A binder for this site has to solve two chemical problems at once. The surface of the target, a DUF6883 domain-containing protein from Methylobacterium, mixes exposed aromatic rings with patches of positive and negative charge. Covering the rings keeps them from water, but any charge buried along the way needs a partner.

The target sequence: MFSDGERRRAYVPLAKVTRYLPCLDNGPEAAAKAAFFVRFGFDPRRPEDLIVALQRPATENSIREIWSDEWGLHFEVEGPLLTPDGRAPKTRTSWMQAHERMSPPRLITAFPI

The starting design, a 63-residue helical minibinder: QKFSKKEEKKVFKEYKKEFIEEMGYSSEDAEDATYYMLSKLRKYRGNPKDFLKKMYEKMYAYF

None of these binders has been made or tested, so every structure and binding effect is a prediction. Each design mutates the best one so far, called the working design.

## Design 1: M23D and D29Y

The binder's Met23, in helix 1, only grazes the target. Its Asp29, in helix 2, forms salt bridges with the target's Lys16 and Arg19 and hydrogen-bonds to Tyr20. Together the mutations sharply lower predicted affinity, and no reliable pose emerges. Losing the salt bridges may contribute, though the two changes cannot be separated.

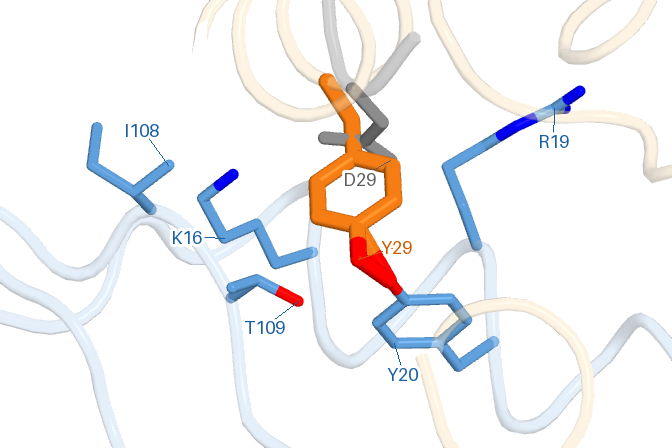
D29Y near the target's Lys16, Arg19 and Tyr20, with the old side chain gray, the new one orange and target residues blue. Throughout, dashed lines are the polar contacts of just the one model drawn; the text counts only contacts that most of the models share.

## Design 2: Y36M and S39T

On binder helix 2, Tyr36 lies against the target's Trp67, Ser94, Thr109 and Phe111 and hydrogen-bonds to Glu76 and Arg92. The binder's Ser39 also touches Trp67. The variant shows greatly reduced predicted binding, with no dependable placement. Flexible methionine may replace a flat ring poorly, or branched threonine may strain the helix.

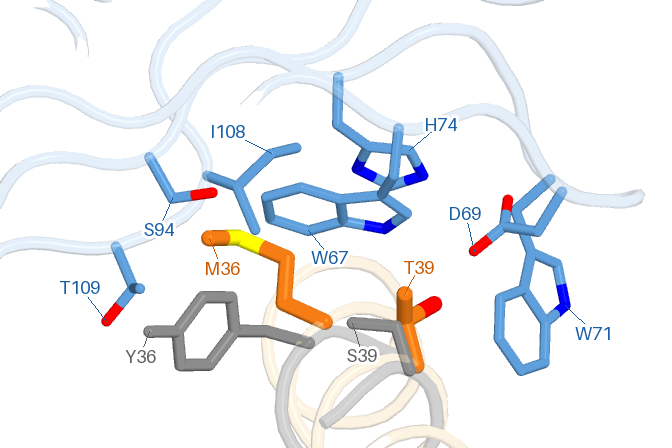
Y36M and S39T overlaid on the earlier pose, by the target's Trp67, Ser94 and Thr109.

## Design 3: S26L

Ser26, in the loop before binder helix 2, hydrogen-bonds to the target's Arg19. S26L leaves the predicted hold tighter. Leucine rests against the target's Arg19, Tyr20 and Asn26, while the binder's Ser39 gains hydrogen bonds to the target's Trp67 and Asp69. Added nonpolar contact probably outweighs one exposed hydrogen bond. S26L joins the working design.

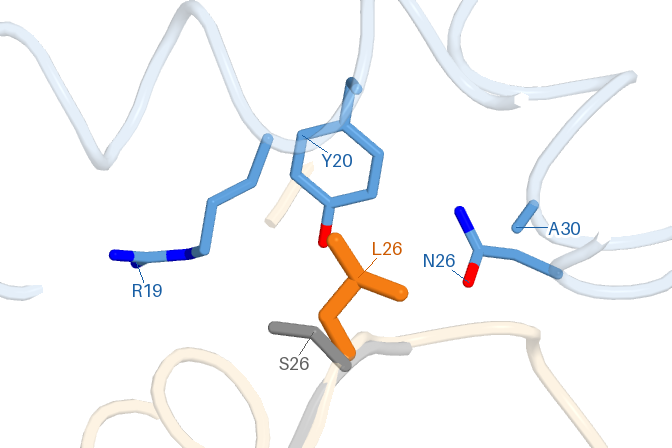
S26L by the target's Arg19, Tyr20 and Asn26, with the old binder overlaid on the new pose.

## Design 4: F63I

The binder's last residue, Phe63, nestles among the target's Lys16, Phe37, Leu54 and Leu107. The predicted call on F63I is worse. Isoleucine keeps the backbone hydrogen bonds to the target's Thr109 and Ala110 but packs only against Lys16 and Tyr20. In this pose, it seems to leave the hydrophobic pocket underfilled.

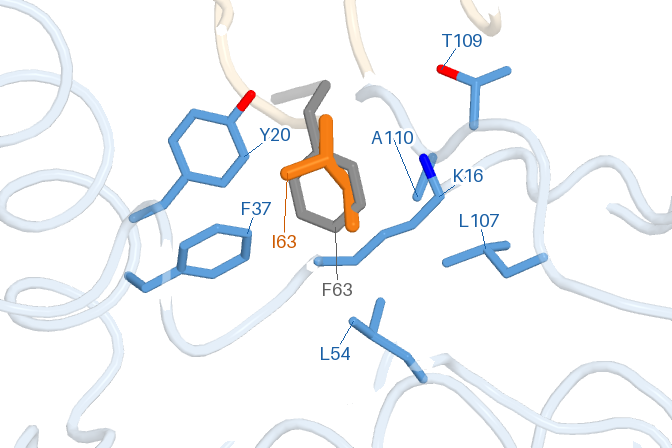
F63I among the target's Lys16, Tyr20, Phe37 and Leu54.

## Design 5: D29L and Y60K

The binder's Asp29 pairs with the target's Lys16 and Arg19, and Tyr60, in helix 3, makes a backbone hydrogen bond to the target's Lys33. Against the working design, the variant ranks far lower for predicted binding and lacks a credible pose. Leucine cannot balance either positive charge, which may explain part of the loss.

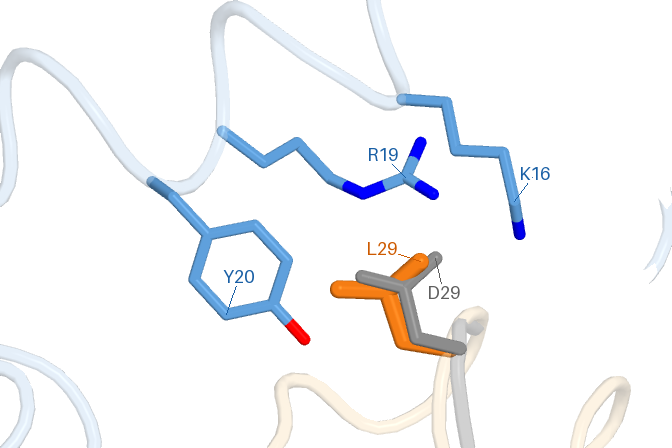
D29L overlaid on the earlier pose, by the target's Lys16, Arg19 and Tyr20.

## Design 6: Y25R, E28L and D29E

The binder's loop residue Tyr25 leans on the target's Lys33, while Glu28 and Asp29 both pair with the target's Arg19. These mutations lower computed affinity steeply, leaving the pose uncertain. D29E preserves its charge, but the other two make the binder more positive beside a basic patch, a plausible mismatch.

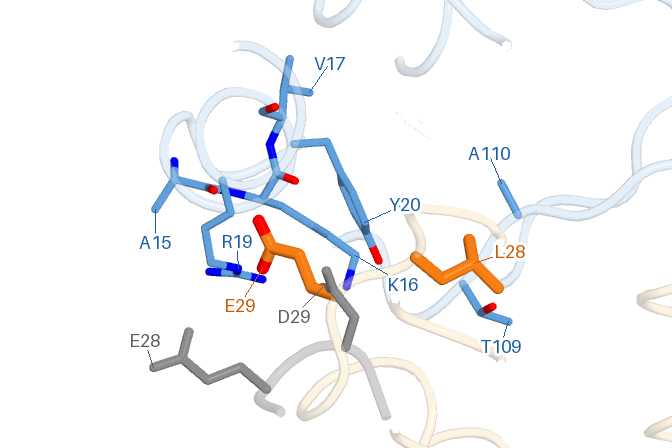
D29E and E28L overlaid on the earlier pose, by the target's Lys16, Arg19 and Tyr20.

## Design 7: G24I, Y36H and Y60F

The binder's loop residue Gly24 skims the target, Tyr36 sits on the target's strands, and Tyr60 bonds through its backbone to the target's Lys33. The variant shows much weaker modelled binding and no trustworthy pose. Histidine is smaller and more polar than tyrosine, and isoleucine may resist a turn that glycine allows.

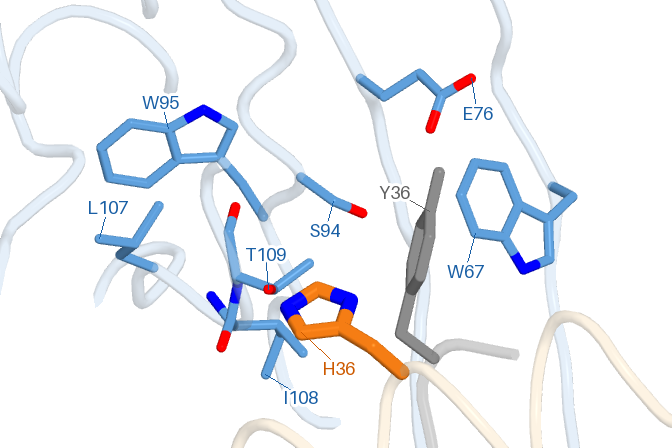
Y36H overlaid on the earlier pose, by the target's Trp67, Glu76 and Ser94.

## Design 8: L26M and Y36R

The binder's Leu26 touches the target's Arg19, Tyr20 and Asn26, and its Tyr36 covers the target's Trp67 and Thr109. The pair leaves the predicted hold far looser, with no convincing pose. L26M is chemically mild, so suspicion falls on putting a charge where a ring packed.

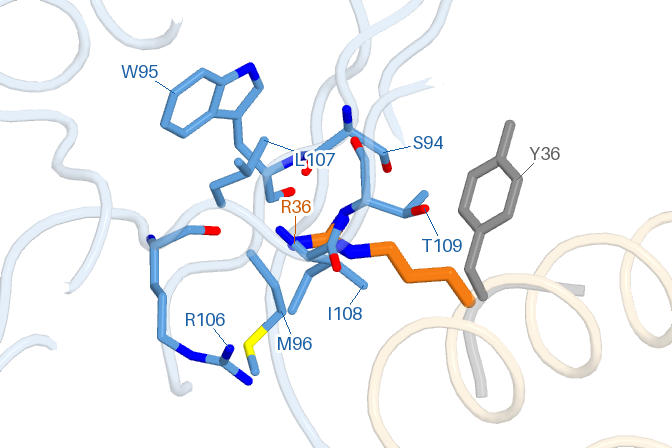
Y36R overlaid on the earlier pose, by the target's Ser94, Met96 and Arg106.

## Design 9: D29Y and Y62W

The binder's Asp29 bridges the target's Lys16 and Arg19. Its Tyr62 lies among the target's Phe36, Phe111 and Pro112 and hydrogen-bonds to Thr91 and Lys33. The computed verdict is worse. Tryptophan reaches further, to the target's Phe37 and Leu81, but drops those hydrogen bonds, and Tyr29 merely touches the target's Pro13 and Lys16. The added packing apparently cannot repay the lost polar contacts.

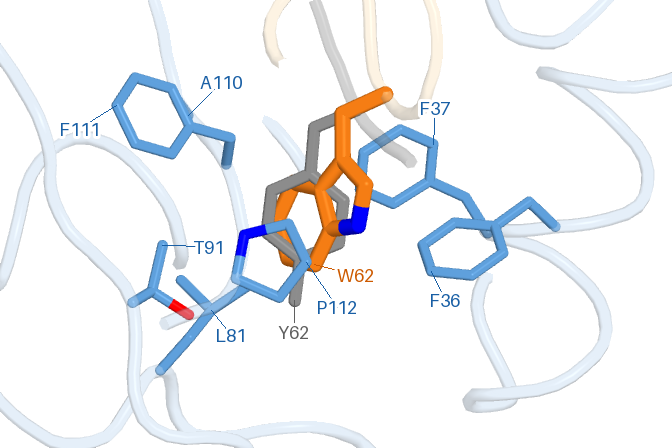
Y62W among the target's Phe36, Phe37, Leu81 and Phe111.

## Design 10: K58A and Y62R

Lys58, in binder helix 3, rests on the target's Phe111, near the like-charged Arg92. The binder's Tyr62 occupies the neighboring aromatic patch. The variant ranks about equally for predicted binding. The pose shifts: Ala58 makes no lasting contact, and Arg62 forms a backbone hydrogen bond to the target's Tyr20. Relieved repulsion and new contacts elsewhere may offset the lost packing. Neither mutation is kept.

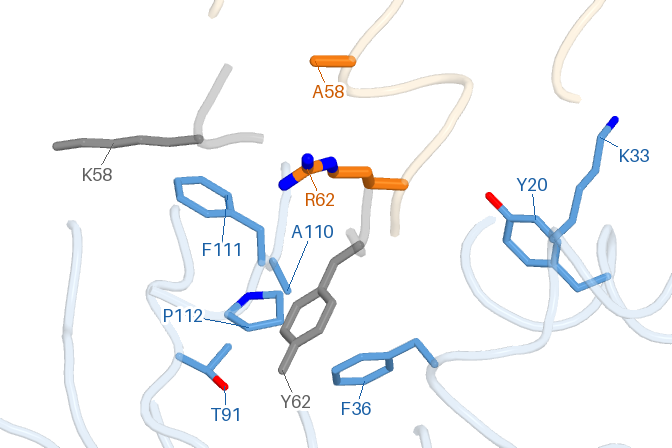
Y62R and K58A with the target's Tyr20, Phe36 and Phe111.

## Design 11: Y60K

This mutation alone replaces the binder's Tyr60, whose backbone bonds to the target's Lys33. Y60K lowers predicted affinity. Lysine finds no steady partner, and the binder's Ser39 and Lys43 lose interactions with the target's Trp67, hinting at a disturbed fit. The drop is smaller than in design 5, which implicates D29L there.

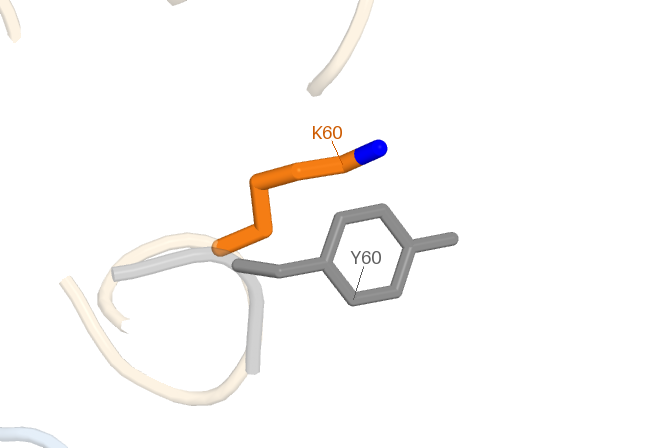
Y60K, with no target residue near enough to draw.

## Design 12: Y60K and F63I

Again the binder gives up Tyr60, beside the target's Lys33, and Phe63, in the pocket by the target's Phe37. The variant shows improved predicted binding, although each mutation alone scores worse. The pose shifts, letting Lys60 form a salt bridge with the target's Glu29 while Ile63 meets the target's Lys16, Phe37 and Ala110. The pair seems to favor a seating that neither achieves alone. Both are carried forward.

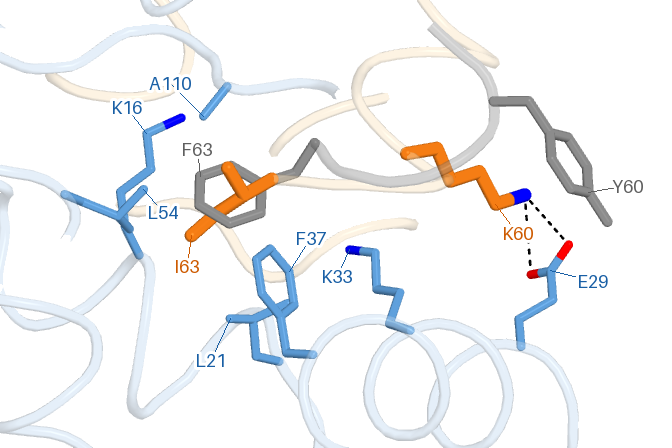
F63I and Y60K with the target's Lys16, Glu29, Lys33 and Phe37.

## Design 13: D29M, Y36H and K60N

The binder's Asp29 now pairs with the target's Arg106, Tyr36 hydrogen-bonds to the target's Glu76 and Ser94, and Lys60 bridges to the target's Glu29. These mutations leave the modelled hold much looser and the pose unresolved. Removing salt bridges while shrinking the central ring offers several possible causes.

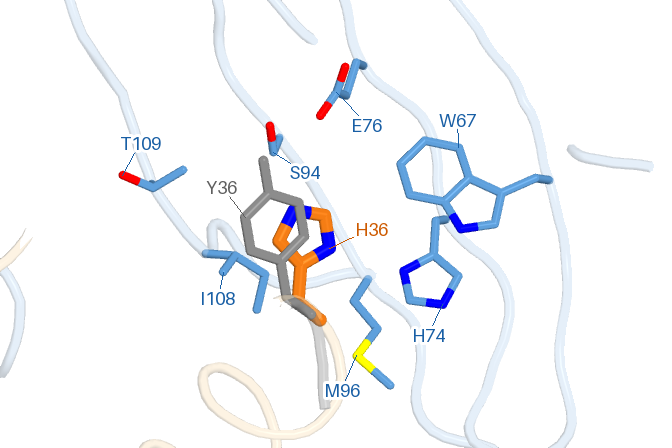
Y36H overlaid on the earlier pose, by the target's Trp67, Glu76 and Ile108.

## Design 14: G24H, E28K and S39G

The binder's Gly24 brushes the target's Arg19 and Tyr20, Glu28 pairs with the target's Arg106, and Ser39 hydrogen-bonds to the target's Trp67 and Asp69. The predicted call is far worse, without a settled pose. Lysine would face a like charge, while glycine removes a hydroxyl and may loosen the helix.

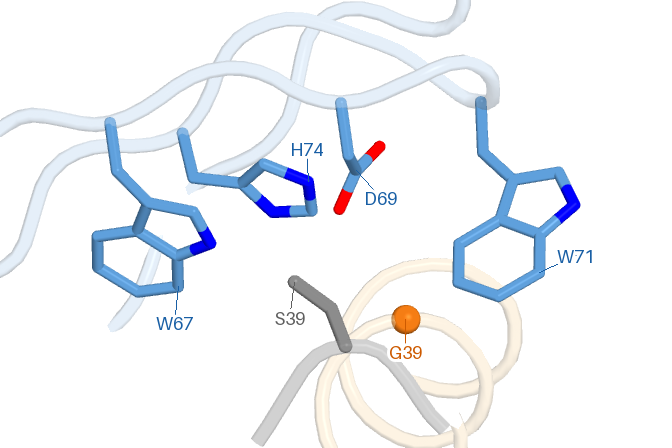
S39G overlaid on the earlier pose, by the target's Trp67, Asp69 and Trp71.

## Design 15: Y35H, Y36F and K58I

The binder's Tyr35 lies on the target's Trp71 and Met96, Tyr36 bonds to the target's Glu76 and Ser94, and Lys58 touches the target's Phe111. The variant ranks higher for predicted binding. His35 hydrogen-bonds to Trp71, Phe36 keeps the ring packing without the hydroxyl, and Ile58 gives Phe111 a nonpolar neighbor. No single mutation can claim the gain, but the hydroxyl at position 36 appears dispensable. All three are kept.

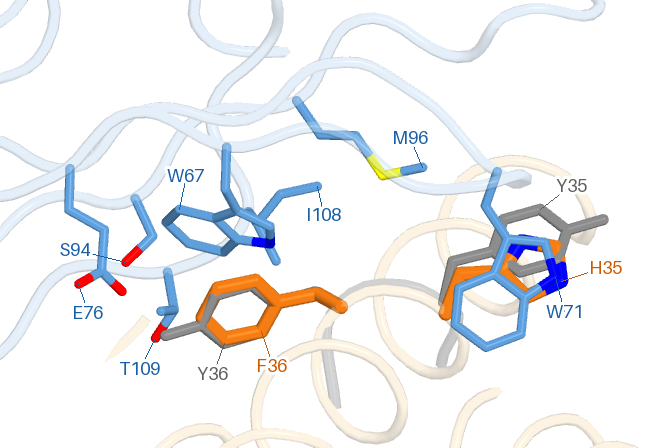
Y36F and Y35H with the target's Trp67, Trp71, Ser94 and Ile108.

## Design 16: D32R

Asp32, in binder helix 2, touches the target's Met96 and forms salt bridges with its Arg101 and Arg106. D32R sharply lowers predicted affinity. The binder adopts a different pose, with Arg32 pairing with the target's Glu100. Repulsion from the two arginines probably displaces it, and the new salt bridge does not compensate.

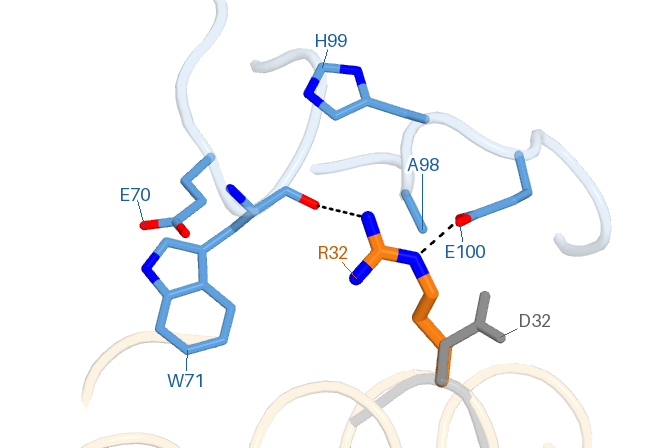
D32R by the target's Trp71, Ala98 and Glu100, with the old binder overlaid on the new pose.

## What the target wants

Design 15 is the best overall, carrying S26L, Y35H, Y36F, K58I, Y60K and F63I. Its predicted binding is far better than the start's, and its modelled interface is confident.

Its sequence: QKFSKKEEKKVFKEYKKEFIEEMGYLSEDAEDATHFMLSKLRKYRGNPKDFLKKMYEIMKAYI

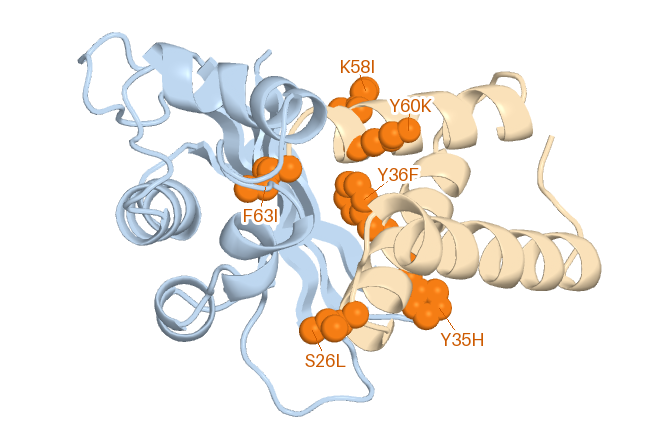
The final complex, with the target pale blue, the binder pale orange and the mutated side chains as orange spheres.

The predictions favor acidic residues at binder positions 28, 29 and 32, facing the target's Arg101 and Arg106, with the clearest evidence at 32. Position 36 suits a six-membered aromatic ring against the target's Trp67, Ile108 and Thr109. Nearby, the binder's His35 and Ser39 hydrogen-bond to the target's Trp71, Trp67 and Asp69, while its Arg42 and Lys43 meet the target's Glu70 and Glu65.

Leucine is favored over serine at binder position 26. At the C-terminal end, the binder's Ile58, Met59, Tyr62 and Ile63 cover the target's hydrophobic surface around Phe36, Phe37 and Phe111, though Ile63 and Lys60 help only as a pair.

The predictions argue against reversing the charge at 32. They also discourage replacing Asp29 or putting methionine, histidine or arginine at 36, although those changes always came with other mutations.